# Side-chain changes in a nanobody modelled against a Methanosarcinales hydrogenase

The surface covered by the binder consisted of β-strands and neighboring loops, with aliphatic and aromatic side chains lying beside a few polar ones. It belonged to the target, a hydrogenase protein from Methanosarcinales, whose sequence here may represent a single domain. The binder was a nanobody (VHH).

Target sequence: MCIAIPGKIKAIVNENTATVDMGGICRDVNMDLLGGASEALLGKYVLVHVGYAISEISKEESEETMRLLRQISGLEDSDISETRSSEETDAE

Starting nanobody: EVQLVESGGGLVQPGRSLTLSCAASGFTISTHALGWYRQAPGKQRELVAAIFEIYPNYADSVKGRFTISRDNAKNSIYLQMNSLRPEDTALYYCAAFDFDTPTWYWGQGTQVTVSS

All structures were predicted by computer, and all outcomes came from assessing those modelled interfaces rather than from measurement. Residues were numbered sequentially along each chain, not by an antibody scheme. Each step altered the best design so far, called the parent, and every change was in the binder.

## Step 1. Ala33Met + Phe99Ala

In the starting binder, Ala33 of CDR1 rested on target Leu33, while Phe99 of CDR3 lay against target Leu33, His49, Val50, Tyr52 and Ile54. The variant scored far below the parent and could not be placed reliably on the target. Removing a ring from this largely hydrophobic patch was a plausible cause, although the longer methionine could also have contributed.

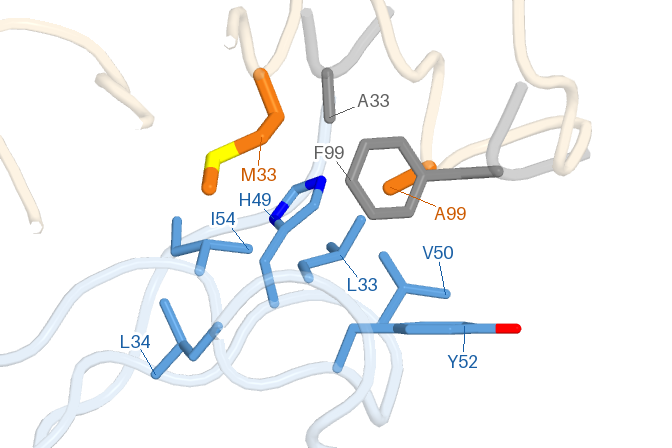
Phe99Ala and Ala33Met, with old side chains in gray, new ones in orange, and target Leu33, Leu34, His49, Val50, Tyr52 and Ile54 in blue. Here and below, any dashes link polar atoms that lie close in one sampled model; the text goes by what most predictions agree on, which may be fewer bonds.

## Step 2. Pro56Arg + Phe99Asp

Binder Pro56, in CDR2, made a backbone hydrogen bond to target Ser55, and binder Phe99 covered the patch around target Val50. With both replaced, the modelled interaction became much weaker. No dependable binding arrangement emerged. Burying a carboxylate among nonpolar groups would be costly, but that effect was not separated from the arginine's.

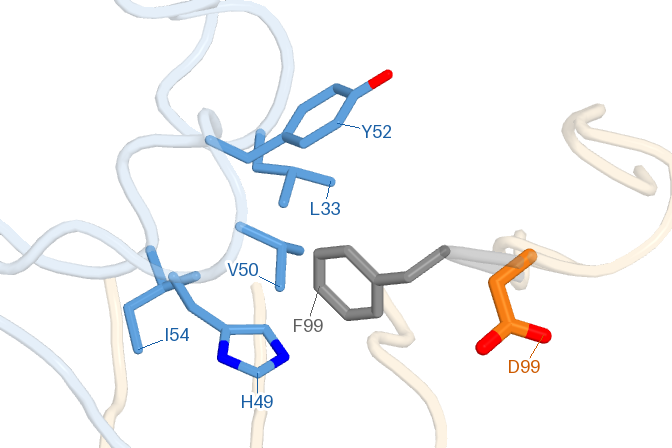
Phe99Asp, laid onto the parent's pose, near target Leu33, His49, Val50, Tyr52 and Ile54.

## Step 3. Tyr55Ile + Phe99Met

Two binder rings were exchanged for nonaromatic, hydrophobic side chains: Tyr55 of CDR2, which touched target Leu47, Ile54 and Ser55, and Phe99, on the patch around target Val50. The pair greatly underperformed in silico, leaving the binder's position uncertain. Hydrophobicity alone apparently could not replace a ring at one or both sites.

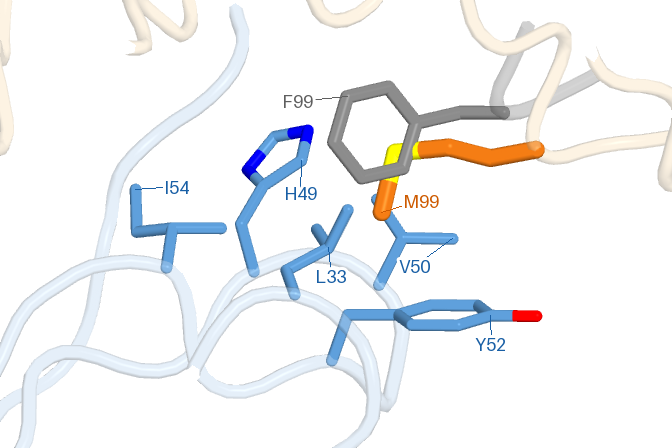
Phe99Met beside target Leu33, His49, Val50, Tyr52 and Ile54.

## Step 4. Pro56His

Binder Pro56 engaged target Ser55 through a backbone hydrogen bond. The histidine variant scored about level with the parent, which was retained. His56 only grazed target Ser55, suggesting that neither side chain contributed much at this position.

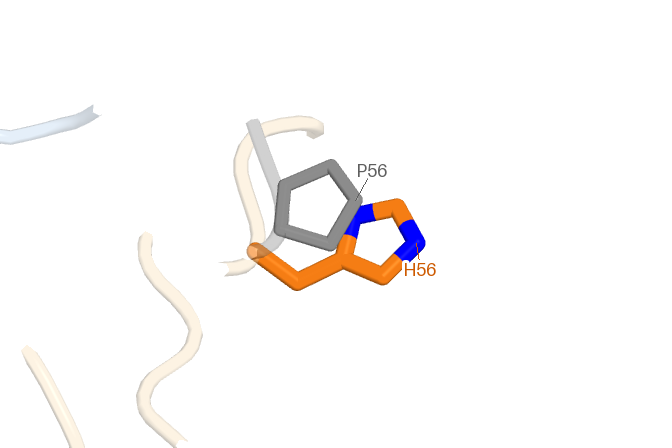
Pro56His, with no target residue near enough to be drawn.

## Step 5. Phe99Gln

This change alone replaced the binder ring lying against target Leu33, His49, Val50, Tyr52 and Ile54. The result was expected to be a much weaker binder, and no convincing complex was predicted. Here the loss could be assigned to position 99, where a flexible, polar amide probably could not reproduce the broad nonpolar face of phenylalanine.

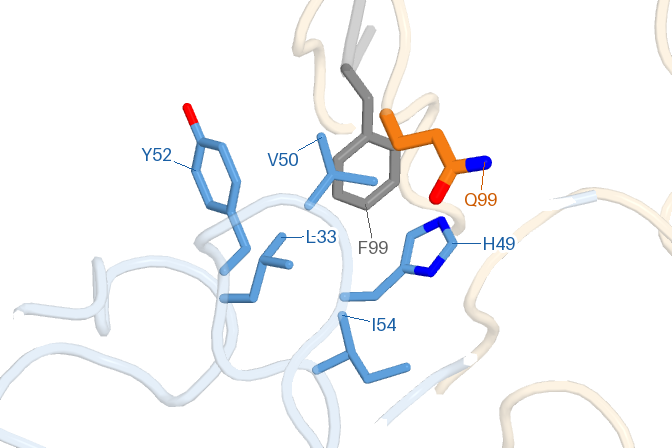
Phe99Gln among target Leu33, His49, Val50, Tyr52 and Ile54.

## Step 6. His32Tyr + Ala33Ser

Of these adjacent CDR1 residues, His32 had no persistent contact with the target, and Ala33 touched target Leu33. The variant outperformed the parent in silico by a wide margin and took its place.

Binder Tyr32 likewise made no lasting contact, and Ser33 still met target Leu33, so these contacts did not explain the gain. An effect on the shape of the loop was possible, but neither change could be credited individually.

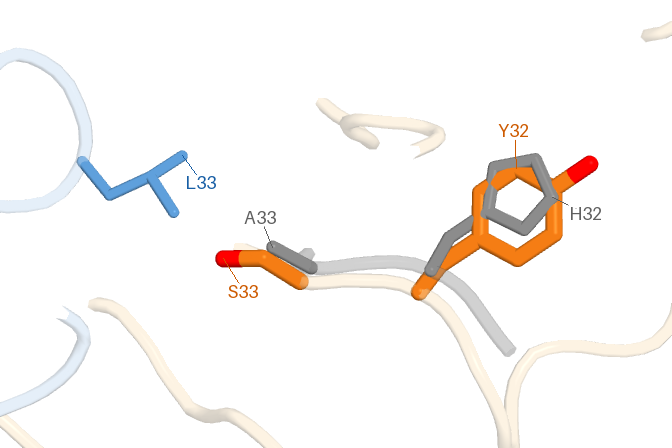
Ala33Ser and His32Tyr, shown with target Leu33.

## Step 7. Asn57Thr + Phe99Tyr

In the new parent, Asn57 of CDR2 touched target Leu34 and hydrogen-bonded to the backbone of target Glu56, while binder Phe99 still covered the patch around target Val50. The pair of changes was computed to be unfavorable.

Binder Tyr99 kept the ring's partners, and Thr57 kept those of asparagine while adding packing against target Glu56 and a hydrogen bond to target Ser55. Elsewhere, binder Tyr37 gained a hydrogen bond to the backbone of target Leu33, and binder Leu47 lost touch with target Gly35. The contacts offered no clear explanation, although a hydroxyl at position 99 may have been costly to bury.

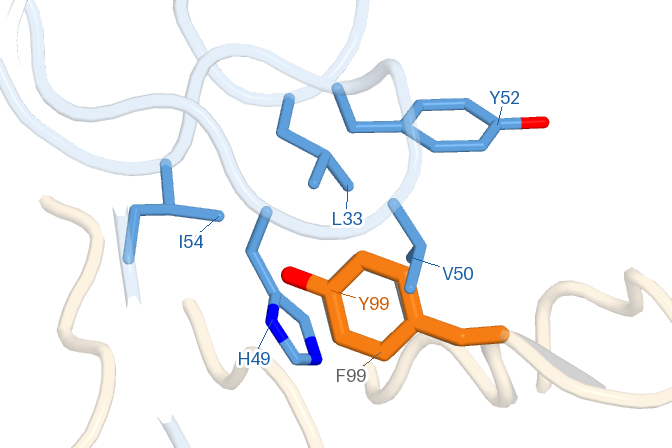
Phe99Tyr against target Leu33, His49, Val50, Tyr52 and Ile54.

## Step 8. Asn57Tyr

Binder Asn57, which met target Leu34 and the backbone of target Glu56, was next changed alone. The modelled interaction became stronger, and this variant, also carrying His32Tyr + Ala33Ser, became the parent. Tyr57 gave up the hydrogen bond but lay against both target Leu34 and Glu56. The wider surface of the ring probably more than repaid the lost polar contact.

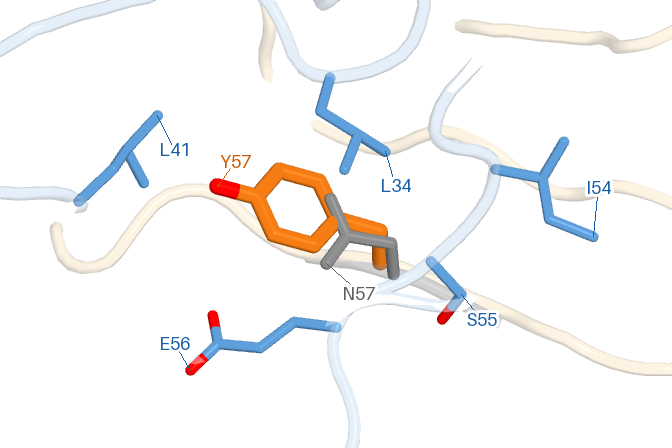
Asn57Tyr with target Leu34, Leu41, Ile54, Ser55 and Glu56.

## Step 9. Ser33Trp + Phe97Val

Binder Ser33 touched target Leu33, and Phe97 of CDR3 lay against target Leu33 and Tyr52. Enlarging the first while shrinking the second was computed to be highly unfavorable. Trp33 kept its contact and also reached target Ile54, hydrogen-bonding to its backbone. However, Val97 no longer met target Tyr52, and binder Leu47 left target Gly35. Either change could have disturbed the fit.

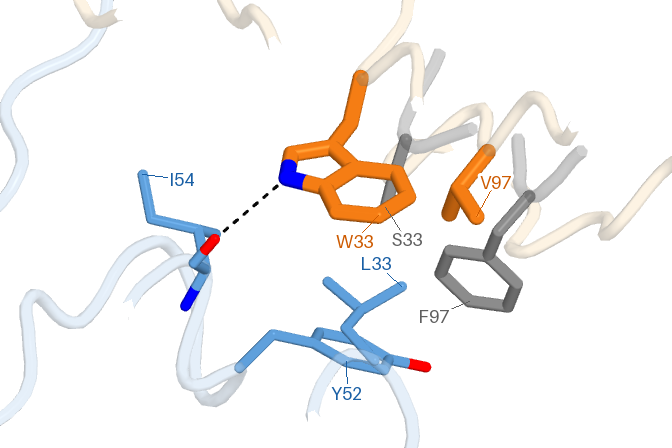
Ser33Trp and Phe97Val near target Leu33, Tyr52 and Ile54.

## Step 10. Phe97Tyr

A hydroxyl was added to the binder ring that contacted target Leu33 and Tyr52. This design scored far below the parent, and its placement on the target was unreliable. The site may have offered neither room nor a hydrogen-bonding partner for a polar group at the ring's tip.

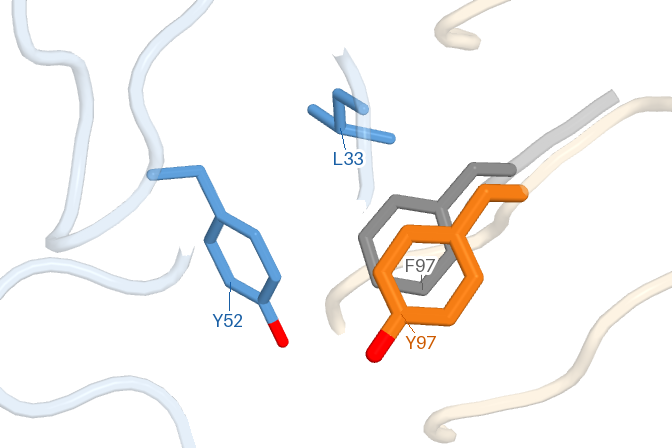
Phe97Tyr, superimposed on the parent's pose, with target Leu33 and Tyr52.

## Step 11. Ser33Trp

Binder Ser33, in contact with target Leu33, became tryptophan with binder Phe97 left intact. The variant underperformed in silico, though less severely than in step 9, which implicated Phe97Val in that larger loss.

Trp33 again touched target Leu33 and Ile54 and hydrogen-bonded to the latter's backbone. Binder Tyr37 gained a hydrogen bond to the backbone of target Leu33, binder Tyr55 reached target Ala4, and binder Tyr57 reached target Ser55, while binder Leu47 lost target Gly35. The bulky indole may have shifted the binder into a poorer fit despite the added contacts.

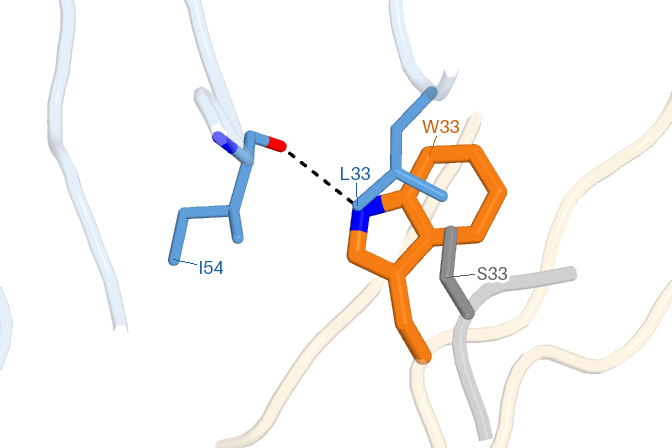
Ser33Trp next to target Leu33 and Ile54.

## Step 12. Tyr55Gly

In this parent, binder Tyr55 leaned on target Leu47. Removing its side chain made the modelled interaction much weaker, and no trustworthy pose remained. Lost hydrophobic packing and the greater backbone freedom of glycine were both plausible reasons.

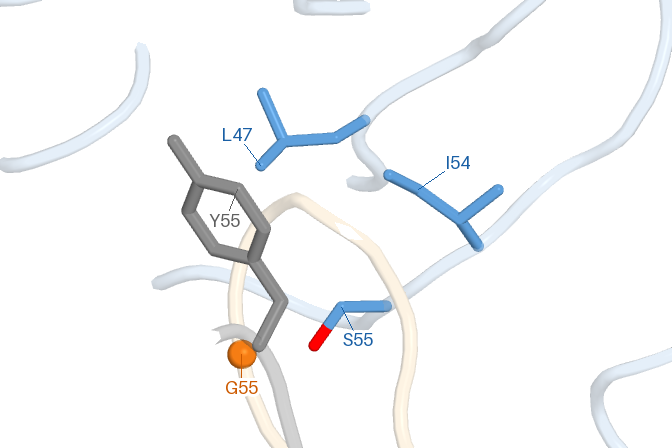
Tyr55Gly, laid onto the parent's pose, beside target Leu47, Ile54 and Ser55.

## Step 13. Phe97Trp

A larger aromatic group replaced the binder ring lying against target Leu33 and Tyr52. The variant was expected to be a far weaker binder, and its docking was left unresolved. Together with the tyrosine result, this suggested a space closely fitted to phenylalanine.

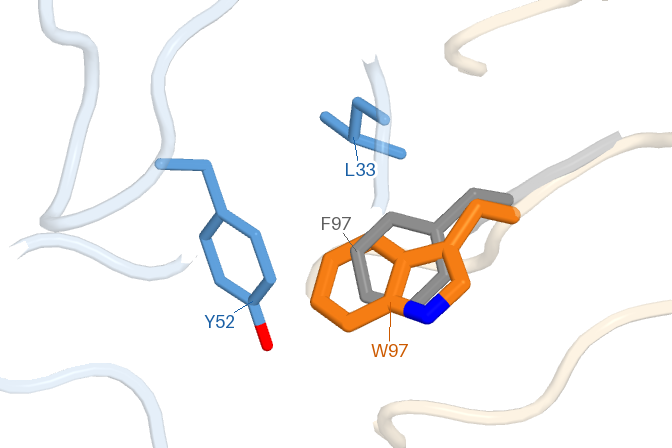
Phe97Trp, overlaid on the parent's pose, with target Leu33 and Tyr52.

## Step 14. Phe52Met + Tyr55His

Within CDR2, Phe52 contacted target Cys2, His49 and Ile54, and Tyr55 contacted target Leu47. The double variant scored far below the parent.

Binder Met52 retained only target Ile54, while His55 left target Leu47 and merely brushed target Ser55, Ile57 and Glu61. Binder Pro56 lost its hydrogen bond to target Ser55, although binder Tyr57 gained one to the backbone of target Leu34. Thinner packing across CDR2 probably caused the decline, with the share of each change unknown.

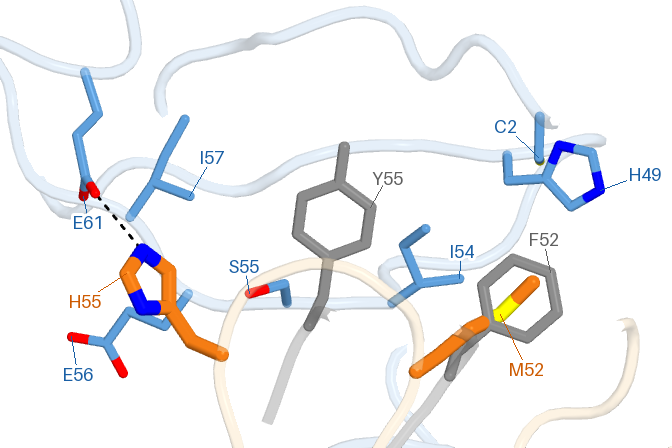
Phe52Met and Tyr55His with target Cys2, His49, Ile54, Ser55, Glu56, Ile57 and Glu61.

## Step 15. Ser33Met + Tyr55Lys

Binder Ser33 and Tyr55 touched target Leu33 and Leu47, respectively. Their joint replacement was computed to be unfavorable. Met33 extended its reach to target Ile54, and Lys55 met target Ser55 and formed a salt bridge with target Glu61. Those additions apparently did not offset the loss of packing on target Leu47 and of the hydrogen bond from binder Pro56, though bulk at position 33 may also have mattered.

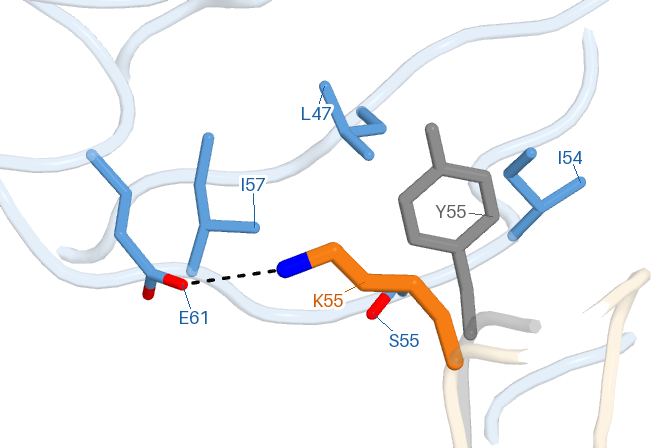
Tyr55Lys near target Leu47, Ile54, Ser55, Ile57 and Glu61.

## Step 16. Phe97Pro

Proline replaced the binder ring that met target Leu33 and Tyr52. In silico, the variant underperformed heavily, with no well-defined placement. Proline probably left the ring's space unfilled and may also have distorted the backbone at the base of CDR3.

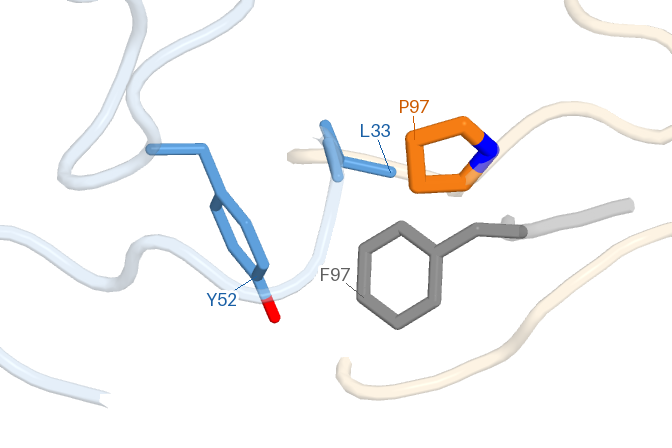
Phe97Pro beside target Leu33 and Tyr52.

## Step 17. Tyr57Ala

Binder Tyr57, which lay against target Leu34 and Glu56, was trimmed to a methyl side chain. The modelled interaction weakened sharply, and the complex could no longer be predicted with confidence. Alanine presumably supplied neither the packing of tyrosine nor the hydrogen bond of the earlier asparagine.

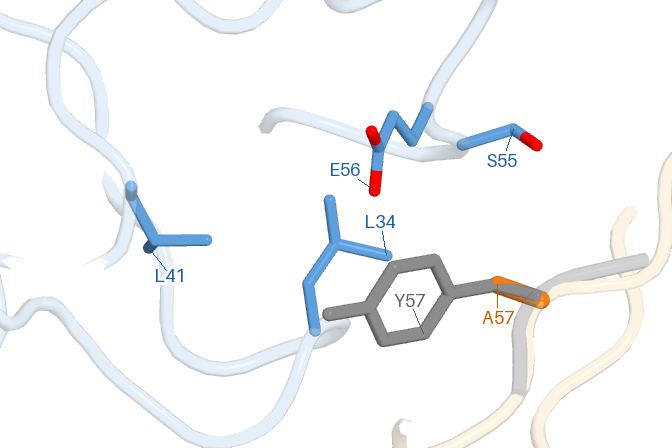
Tyr57Ala, placed on the parent's pose, with target Leu34, Leu41, Ser55 and Glu56.

## Step 18. Pro102His

Pro102 of CDR3 made only glancing contact with target Tyr52. The histidine variant performed much like the parent in silico and was not carried forward. His102 both rested against target Tyr52 and hydrogen-bonded to it. The new bond may simply have replaced similar bonds to water.

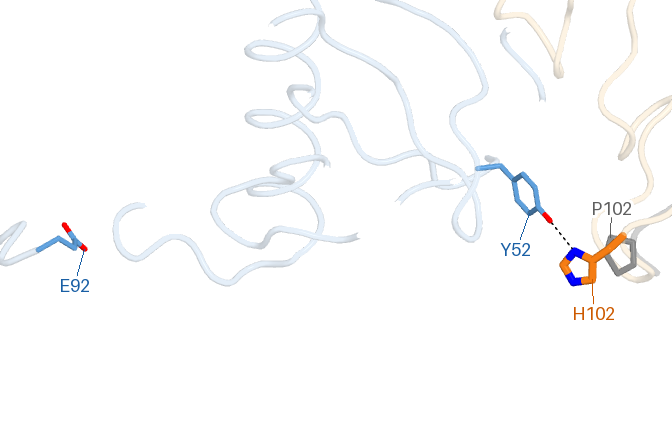
Pro102His with target Tyr52 and Glu92.

## Step 19. Tyr57His + Trp104Leu

Binder Tyr57 touched target Leu34 and Glu56, and Trp104 of CDR3 touched target Leu33. The resulting design was expected to be a weaker binder than the parent. His57 kept only target Leu34, and Leu104 had no consistent partner on the target. Both smaller side chains gave up packing, so either could have been responsible.

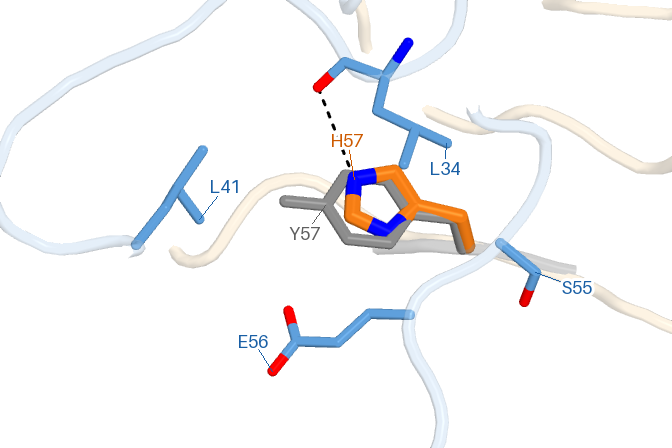
Tyr57His near target Leu34, Leu41, Ser55 and Glu56.

## The final design

The best design was that of step 8, carrying His32Tyr + Ala33Ser + Asn57Tyr. It scored far above the starting nanobody, and its interface was predicted with moderate confidence.

Final nanobody: EVQLVESGGGLVQPGRSLTLSCAASGFTISTYSLGWYRQAPGKQRELVAAIFEIYPYYADSVKGRFTISRDNAKNSIYLQMNSLRPEDTALYYCAAFDFDTPTWYWGQGTQVTVSS

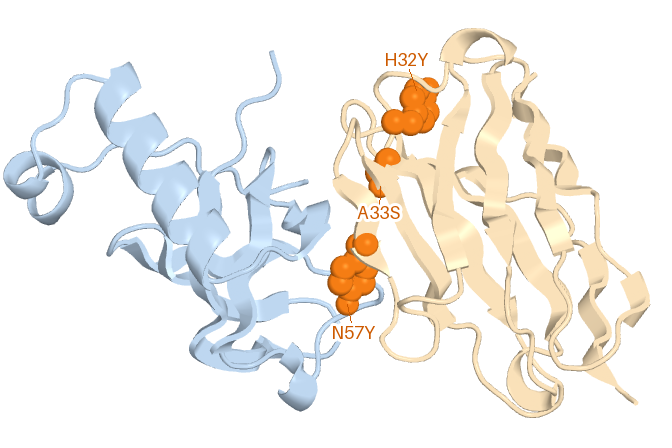
The final complex, with the target in pale blue, the binder in pale orange, and the side chains that differ from the start as orange spheres.

## What the predictions favored

The predictions favored a binder that laid aromatic rings over target Leu33, Leu34 and the strand surface from Leu47 to Glu56. In CDR3, phenylalanine was preferred at both 97 and 99, and even tyrosine or tryptophan at 97 was highly unfavorable. In CDR2, the models favored tyrosine at 55, against target Leu47, and at 57, against target Leu34 and Glu56. Binder Phe52 and Trp104 also appeared worth keeping, although they were changed only alongside other residues.

In CDR1, the favored combination was Tyr32 with a small serine at 33, two changes introduced only together. Binder positions 56 and 102 accepted histidine without evident benefit.

The predictions argued against bulk at binder position 33, polar or charged replacements at 99, and removal of the rings at 55 and 57. They also gave little reason to pursue extra hydrogen bonds or a salt bridge at the expense of close aromatic packing.